# Stepwise substitutions in an antibody Fv against a bacterial DUF4258 domain-containing protein

The target is a bacterial DUF4258 domain-containing protein, whose residues carry no prefix: MKAPKLGRQELLNRVSLALTTGEYRILPHARQRCSERDVSLPDIEVVLEQGHHVPRRDRYDERLFNWSYCFEGQSVDGMPLRVIVAFEGWMLVVTVVRLGGGLEG

The starting Fv, with heavy (H:) and light (L:) chains each numbered sequentially, is: VH: EVQLVESGGDLVKPGGSLKLSCAASRFDDNIVLESWVRQTPDKRLEWVATINTVENKTYYPDSVKGRFTISRDNAKNTLYLQMSSLRSEDTAMYYCARVATLHKYYWGQGTSVTVSS VL: DVVMTQTPLSLPVSLGDQASISCRSSQSLLHEDSSTLLHWYLQKPGQSPKVLMYKVSKRISGVSDRFSGSGSGTDFTLKISRVEAEDLGVYFCSQFMFGLTTFGAGTKLELK

This is the structural model for those sequences.
């Protein structure tokens, strides 16, 4: 059976809890993307804290056997970013995408 | 605008029990973490319990583990600290603290616990 | 067991002085994958502690830009560029790591 998708309020609370307790990890693919695009940990955090959930981009991830959730916003320096997270006890940063403008909060 | 009010502090003898409460002035479903922190007479701060509101997972330092229990009544938006096997070193002002989303941090005004023969 | 050591324990100043308060942890607070959860609190006389700074260098909303935080690993510093009367009180640092919070002993900022 597929894991159920989190409701909006529970999703936001789980993201905020992870950022408050530090209970999150950046997966290897996301870490590689960050290195390639000069994205830092503060950039990821500011998008998750100050950006917005994009429900239409939420996907069931067959490799994680769970839902991934899309957040979009701006980095510390104003670079538009998409941050994809999932949950397996801890919050997992699955990937980071640098966007081509036009995704202002 | 959220105000936290602790109650239940008292004078108790060693070995006694006490239950502290912390009520919030408003319901706020953005709360993710709640804690009890105490300030001893020498003014040092010591964290004594945390509960997350998402998974109800609890954390305690060794100094109180097995003696103190943090819990929450969601319907009343009230945080509790059940203390047992109290010792003189548990004498302190007990504060409740709360973390909401968007880095909103709240502290109450404290309730005084004295453990003395 | 992460021990937080603050220096100095007492810091006498004149108004307008720059002040610097040190907080050192017994273990590195550096995490490759997540932020360092090092926070600063101010307790004014007769009041409960209030969070001043979070995650090393981030100011709580409403806190003057006269306050700045820095550091990494084991060594952290809170600076006040120009001390004002409302800044007087006891400053605490804290860390959150492995589900546990510990506080420094405090630094009392007081007039000479």

All structures and binding effects here come from computation, not measurement.

## Step 1: L:aspartate 33 to threonine, L:serine 35 to leucine

When this pair is modeled, the complex is severely destabilized. In the starting CDR-L1, L:Asp33 packs against Arg25 and forms a salt bridge with Arg31, while L:Ser35 hydrogen-bonds to Glu45. Threonine has no charge and leucine no hydroxyl, so either could be costly. The variant cannot be placed reliably, and the starting design remains the current lead.

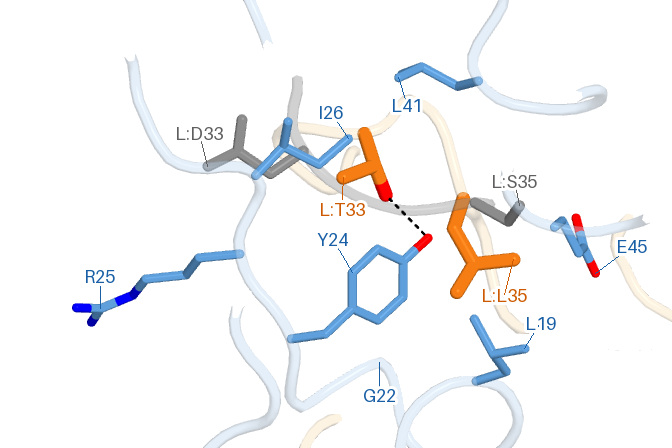
L:Thr33 and L:Leu35 near Arg25 and Glu45, with old side chains gray, new ones orange and target residues blue. These views use one predicted model apiece and draw its polar contacts as dashes; the text goes by what most predictions agree on, which may be fewer bonds.

## Step 2: L:serine 35 to glycine

Following this substitution alone, the predicted complex is far less stable, again without a dependable pose. Both replacements of L:Ser35 remove the hydroxyl that meets Glu45, so I suspect this small hydrogen-bond donor matters, although glycine may also loosen the loop. The serine stays.

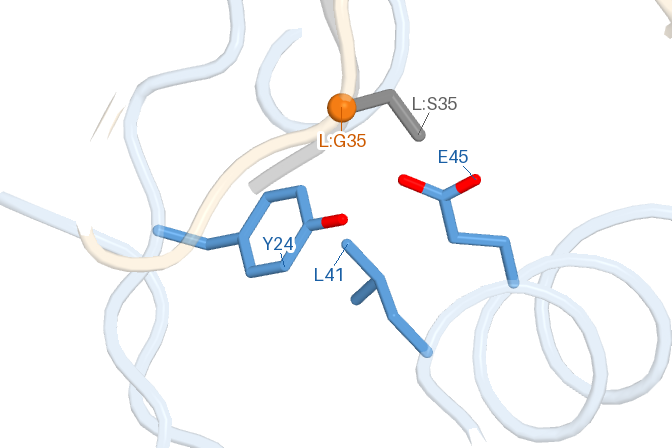
L:serine 35 to glycine, with Tyr24, Leu41 and Glu45.

## Step 3: H:aspartate 29 to proline, L:serine 34 to threonine

With these substitutions, the binder is expected to bind more tightly, and becomes the current lead. H:Pro29 in CDR-H1 keeps the packing on Gln9 and the backbone hydrogen bond to Asn13, and L:Thr34 still rests on Gly22 and Tyr24. Elsewhere, the H:Val99–Thr20, L:Lys55–Leu19 and L:Lys58–Glu45 contacts actually drop out, so contacts do not explain the gain. Both new residues restrict the backbone and might steady their loops.

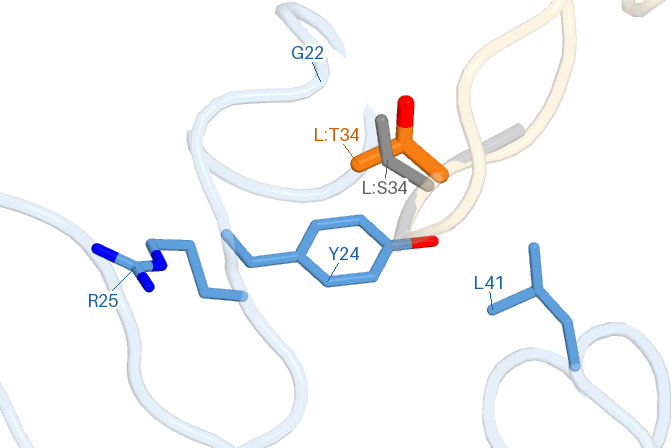
L:serine 34 to threonine, with Gly22 and Tyr24.

## Step 4: H:proline 29 to alanine, H:tyrosine 59 to asparagine, L:aspartate 33 to asparagine, L:leucine 37 to tryptophan

For predicted binding, this set is detrimental, and it is dropped. H:Ala29 keeps proline's contacts, and H:Asn59 gives up only a glancing touch on Glu23. L:Asn33 trades the Arg31 salt bridge for a hydrogen bond and leaves Arg25. L:Trp37 meets Leu19, Thr20 and Gly22 instead of Thr21, while H:Leu33 loses Leu17 and Thr21, and L:Thr34 loses Gly22. Lost charge and a crowding indole are both plausible causes.

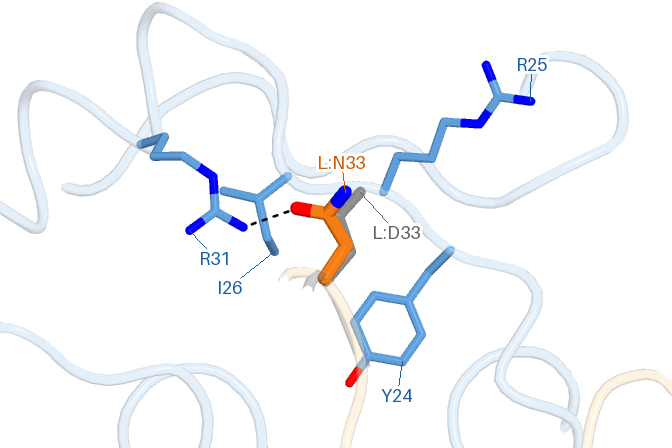
L:aspartate 33 to asparagine, with Arg25 and Arg31.

## Step 5: H:isoleucine 31 to tyrosine, H:valine 99 to asparagine, H:alanine 100 to glutamate, L:lysine 55 to threonine

These substitutions likely disfavor complex formation strongly, so the current lead stands. The heavy-chain positions only graze the target beforehand, but L:Lys55 in CDR-L2 forms salt bridges with both Glu45 and Glu49. Threonine, short and neutral, reaches neither. That is my main suspect, though it is not tested alone, and H:Leu33 and L:Phe96 also come away from Thr21.

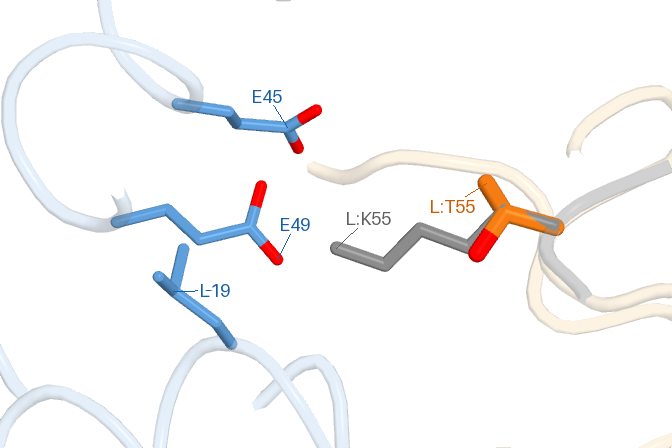
L:lysine 55 to threonine, with Leu19, Glu45 and Glu49.

## Step 6: H:threonine 101 to leucine

When this CDR-H3 substitution is modeled, the complex is essentially unaffected, and it is not kept. Leucine packs on Ser16 as threonine does, so the hydroxyl seems dispensable. Added contacts from H:Val32 to Ser16, H:Leu102 to Glu49 and L:Lys55 to the Leu19 backbone bring no clear benefit.

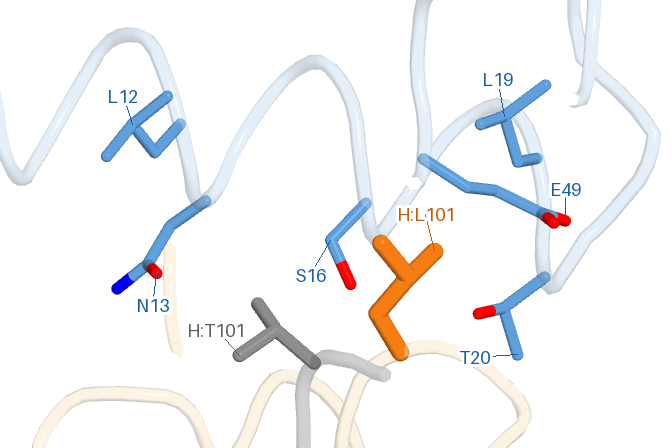
H:threonine 101 to leucine, with Ser16, Leu19 and Glu49.

## Step 7: H:proline 29 to lysine, H:threonine 101 to tyrosine

Following this pair, the modeled complex is about equally stable, and the current lead is unchanged. H:Lys29 preserves the Gln9 packing and the Asn13 bond, which, coming from the backbone, needs no particular side chain. H:Tyr101 still lies on Ser16, suggesting room for bulk. L:Lys55 regains the Leu19 backbone and L:Lys58 pairs with Glu49, to no net effect.

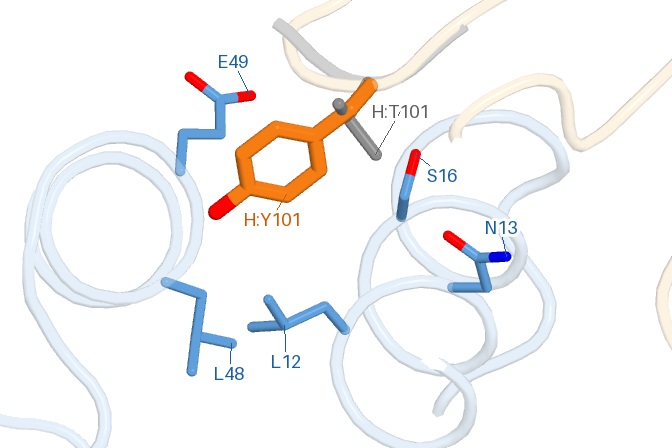
H:threonine 101 to tyrosine, with Asn13, Ser16 and Glu49.

## Step 8: H:asparagine 52 to isoleucine, H:valine 54 to leucine, H:alanine 100 to aspartate, L:aspartate 33 to isoleucine

With this set, the binder is expected to bind much less tightly, and it is discarded. In the current lead's CDR-H2, H:Asn52 packs on Leu17, and H:Val54 on Asn13, Arg14 and Leu17. The set reshapes that patch, puts a charge near Ser16 and removes the carboxylate facing Arg31. Without a trustworthy pose, I cannot apportion the loss.

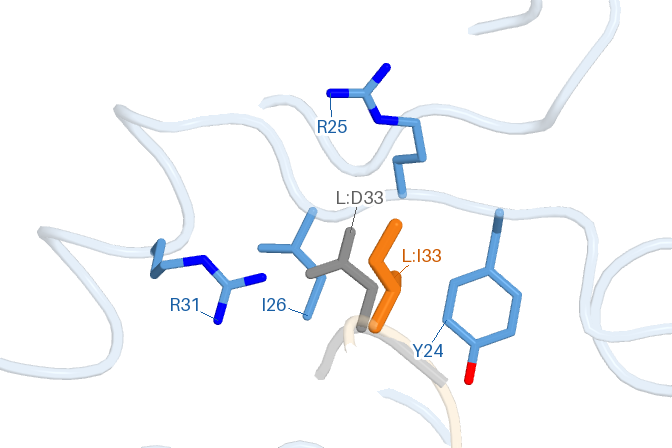
L:aspartate 33 to isoleucine, overlaid on the current lead's pose, with Arg25 and Arg31.

## Step 9: H:asparagine 30 to aspartate, H:valine 32 to proline, H:alanine 100 to isoleucine, H:threonine 101 to alanine

For predicted binding, this combination is highly detrimental and is rejected. The current lead holds one target helix through H:Asn30, hydrogen-bonded to Gln9, H:Val32 on Asn13 and Leu17, and H:Thr101 on Ser16. Proline could distort CDR-H1, and the other changes shift bulk around Ser16, but no credible pose emerges to check this.

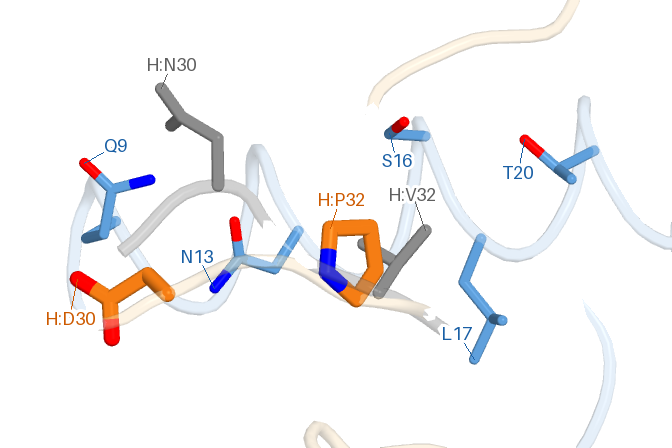
H:valine 32 to proline and H:asparagine 30 to aspartate, with Gln9, Asn13 and Leu17.

## Step 10: H:asparagine 30 to aspartate, H:valine 32 to serine

This pair likely disfavors complex formation and is not kept. H:Asp30 still hydrogen-bonds to Gln9, but H:Ser32 retains only Leu17, losing Asn13. H:Thr101 also leaves Ser16, and new contacts from the H:Ala100 backbone to Ser16 and from H:Leu102 to Thr20 do not compensate. Small, polar serine probably covers the helix less well than valine.

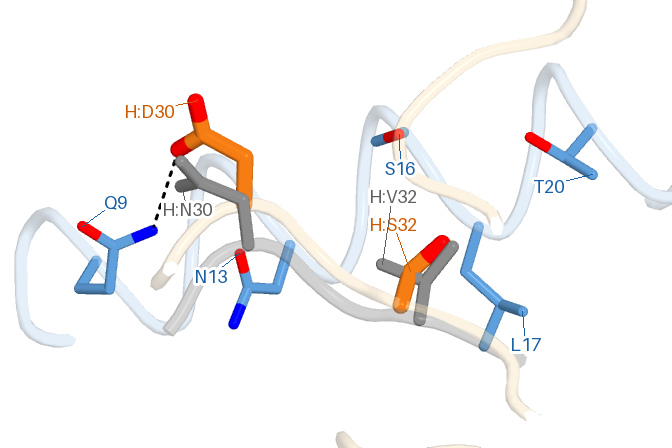
H:valine 32 to serine and H:asparagine 30 to aspartate, with Gln9, Asn13 and Leu17.

## Step 11: H:asparagine 30 to arginine, H:valine 32 to leucine, H:valine 54 to isoleucine, L:threonine 34 to glutamine

When these are modeled together, the complex is destabilized, so the current lead holds. H:Arg30 loses Gln9, yet the rest looks sound. H:Leu32 adds Ser16, H:Ile54 keeps valine's partners, and L:Gln34 adds hydrogen bonds to the backbone of Gly22 and Tyr24. The lost Gln9 contact may contribute, or the larger side chains may fit less comfortably.

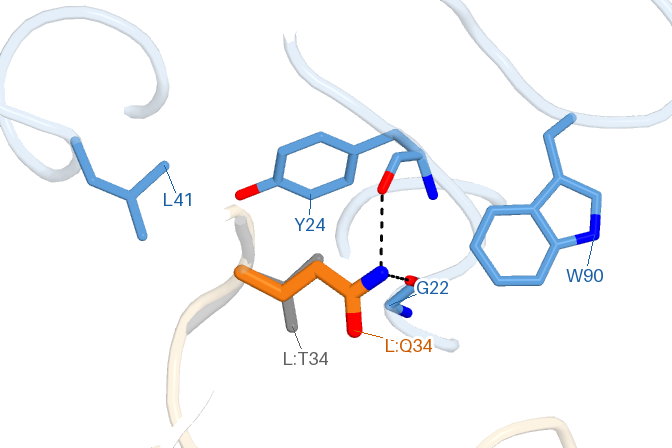
L:threonine 34 to glutamine, with Gly22 and Tyr24.

## Step 12: H:asparagine 30 to tyrosine

Following this substitution, the predicted complex is about as stable as before, and asparagine stays. Tyrosine packs against Gln9 instead of hydrogen-bonding to it, so either kind of contact appears to serve. The H:Thr101–Ser16 contact and the H:His103–Glu49 hydrogen bond lapse without evident cost.

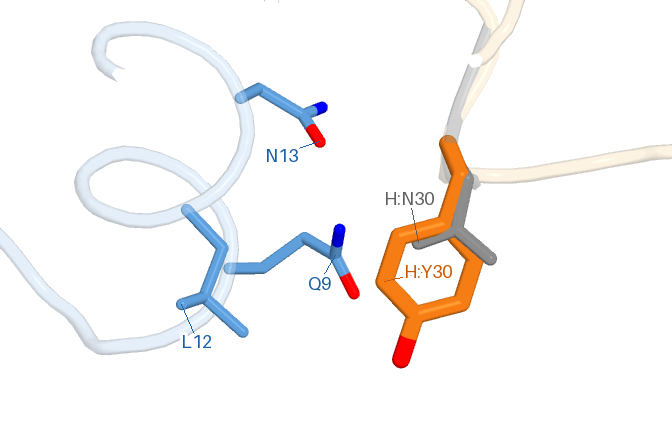
H:asparagine 30 to tyrosine, with Gln9, Leu12 and Asn13.

## Step 13: H:histidine 103 to tryptophan, L:leucine 30 to aspartate, L:methionine 97 to glutamine, L:phenylalanine 98 to lysine

With these substitutions, the binder is expected to bind more tightly, and all four enter the current lead. In CDR-H3, H:Trp103 hydrogen-bonds to Glu49 as histidine can, while its larger ring also packs on Leu19 and Thr20. H:Val32 gains Ser16, and H:Leu102 gains Glu49. Tryptophan is the natural explanation, but the light-chain positions, though lacking steady target contact before and after, could act indirectly.

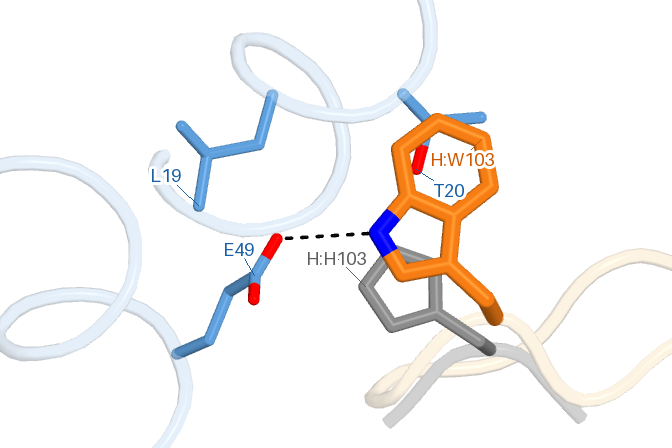
H:histidine 103 to tryptophan, with Leu19, Thr20 and Glu49.

## Step 14: H:valine 54 to alanine, L:threonine 34 to histidine

For predicted binding, this pair is detrimental and is set aside. Alanine loses all of valine's packing on Asn13, Arg14 and Leu17, whereas L:His34 still covers Gly22 and Tyr24. H:Val32 also leaves Ser16, and L:Glu32 swaps a salt bridge with Arg31 for a backbone hydrogen bond. The gap at H:54 seems the likelier cause.

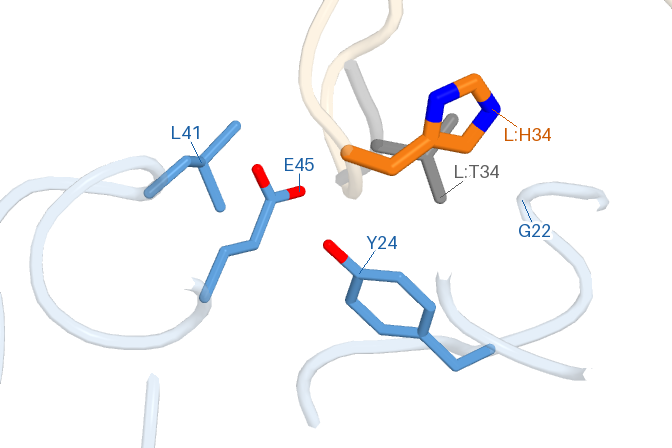
L:threonine 34 to histidine, with Gly22 and Tyr24.

## Step 15: H:threonine 101 to arginine

This substitution likely favors complex formation, and it joins the current lead. Arginine keeps the packing on Ser16 and reaches far enough to hydrogen-bond to the Glu49 backbone. Leucine and tyrosine, tried in an earlier background, offer bulk without that bond, so I infer that reach and positive charge beside an acidic patch are what help.

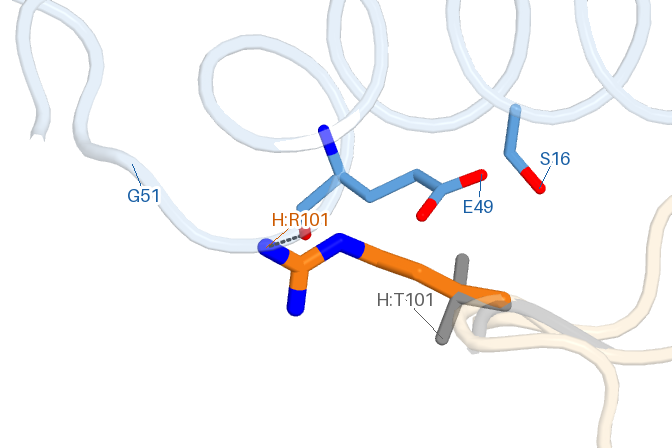
H:threonine 101 to arginine, with Ser16, Glu49 and Gly51.

## Step 16: H:asparagine 30 to aspartate, H:valine 32 to isoleucine

When this pair is modeled, the complex is largely unaffected, and neither change is kept. H:Asp30 holds Gln9, and H:Ile32 extends valine's packing to Thr20. In a possible trade-off, H:Leu33 loses Thr21, and H:Arg101 exchanges its Glu49 bond for packing on Leu12 and Asn13. Since aspartate is tolerated here, serine looks the more probable problem in step 10.

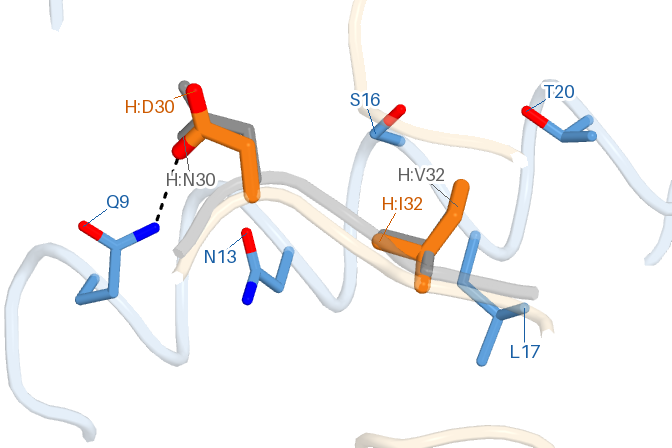
H:valine 32 to isoleucine and H:asparagine 30 to aspartate, with Gln9, Ser16, Leu17 and Thr20.

## Step 17: H:glutamate 34 to alanine, L:phenylalanine 96 to alanine

Following these substitutions, the computed complex is about equally stable, leaving the current lead in place. H:34 has no steady target contact either way. In CDR-L3, L:Ala96 merely brushes Thr20 and Thr21, where phenylalanine packs on Thr21. L:Lys98 may compensate by bonding to Thr21, backbone to backbone, and packing on Trp90.

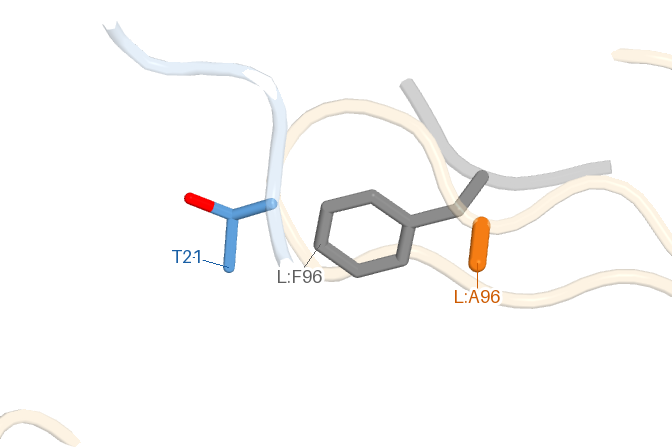
L:phenylalanine 96 to alanine, with Thr21.

## Step 18: L:threonine 34 to serine

With this reversion, the binder is expected to bind about as tightly, and threonine stays. Serine packs on Gly22 and Tyr24 too, so the methyl group seems to add little. That hints that proline drives the gain in step 3, though the background now differs and step 7 replaces proline without net cost.

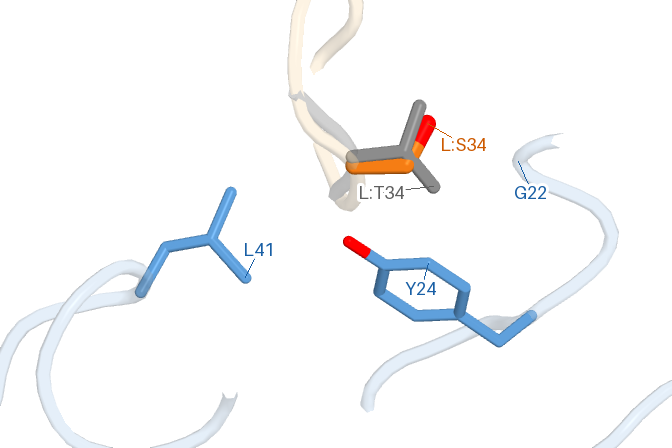
L:threonine 34 to serine, with Gly22, Tyr24 and Leu41.

## The final design

The best design comes from step 15 and carries H:Pro29, H:Arg101, H:Trp103, L:Asp30, L:Thr34, L:Gln97 and L:Lys98. It is predicted to bind far better than the start, through a confidently modeled interface.

Its sequence is: VH: EVQLVESGGDLVKPGGSLKLSCAASRFDPNIVLESWVRQTPDKRLEWVATINTVENKTYYPDSVKGRFTISRDNAKNTLYLQMSSLRSEDTAMYYCARVARLWKYYWGQGTSVTVSS VL: DVVMTQTPLSLPVSLGDQASISCRSSQSLDHEDTSTLLHWYLQKPGQSPKVLMYKVSKRISGVSDRFSGSGSGTDFTLKISRVEAEDLGVYFCSQFQKGLTTFGAGTKLELK

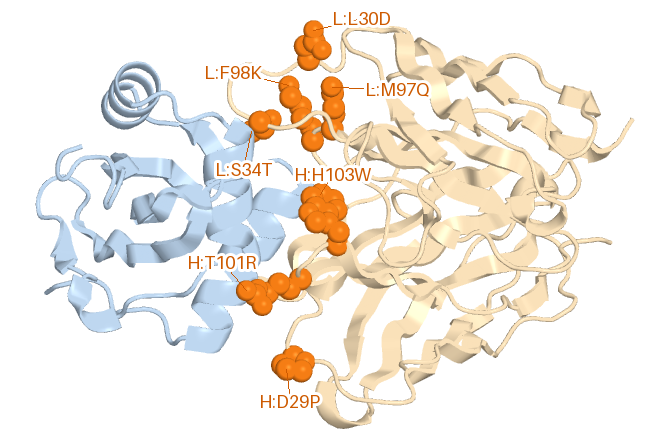
The final complex, with the target pale blue, the binder pale orange and side chains that differ from the start as orange spheres.

## What the target wants from a binder

Along the helix from Gln9 to Thr21, the predictions favor medium-sized nonpolar side chains. H:Val32 and H:Val54 cover Asn13 and Leu17, while H:Leu33, L:Leu37 and L:Phe96 surround Thr21. Isoleucine is tolerated at H:32, and H:30 can meet Gln9 through either a hydrogen bond or aromatic packing.

At Glu45 and Glu49, they favor donors and positive charge: a small hydroxyl at L:35, lysine at L:55, arginine at H:101, and tryptophan at H:103, which also covers Leu19 and Thr20. The basic patch of Arg25 and Arg31 appears to suit aspartate at L:33, just as Arg14 pairs with H:Glu55. Serine or threonine suffices at L:34.

The clearest predicted liability is losing L:Ser35. On less direct evidence, from combined substitutions, the predictions also argue against neutralizing L:Asp33 or L:Lys55, shrinking H:Val32 or H:Val54, and placing proline at H:32 or tryptophan at L:37.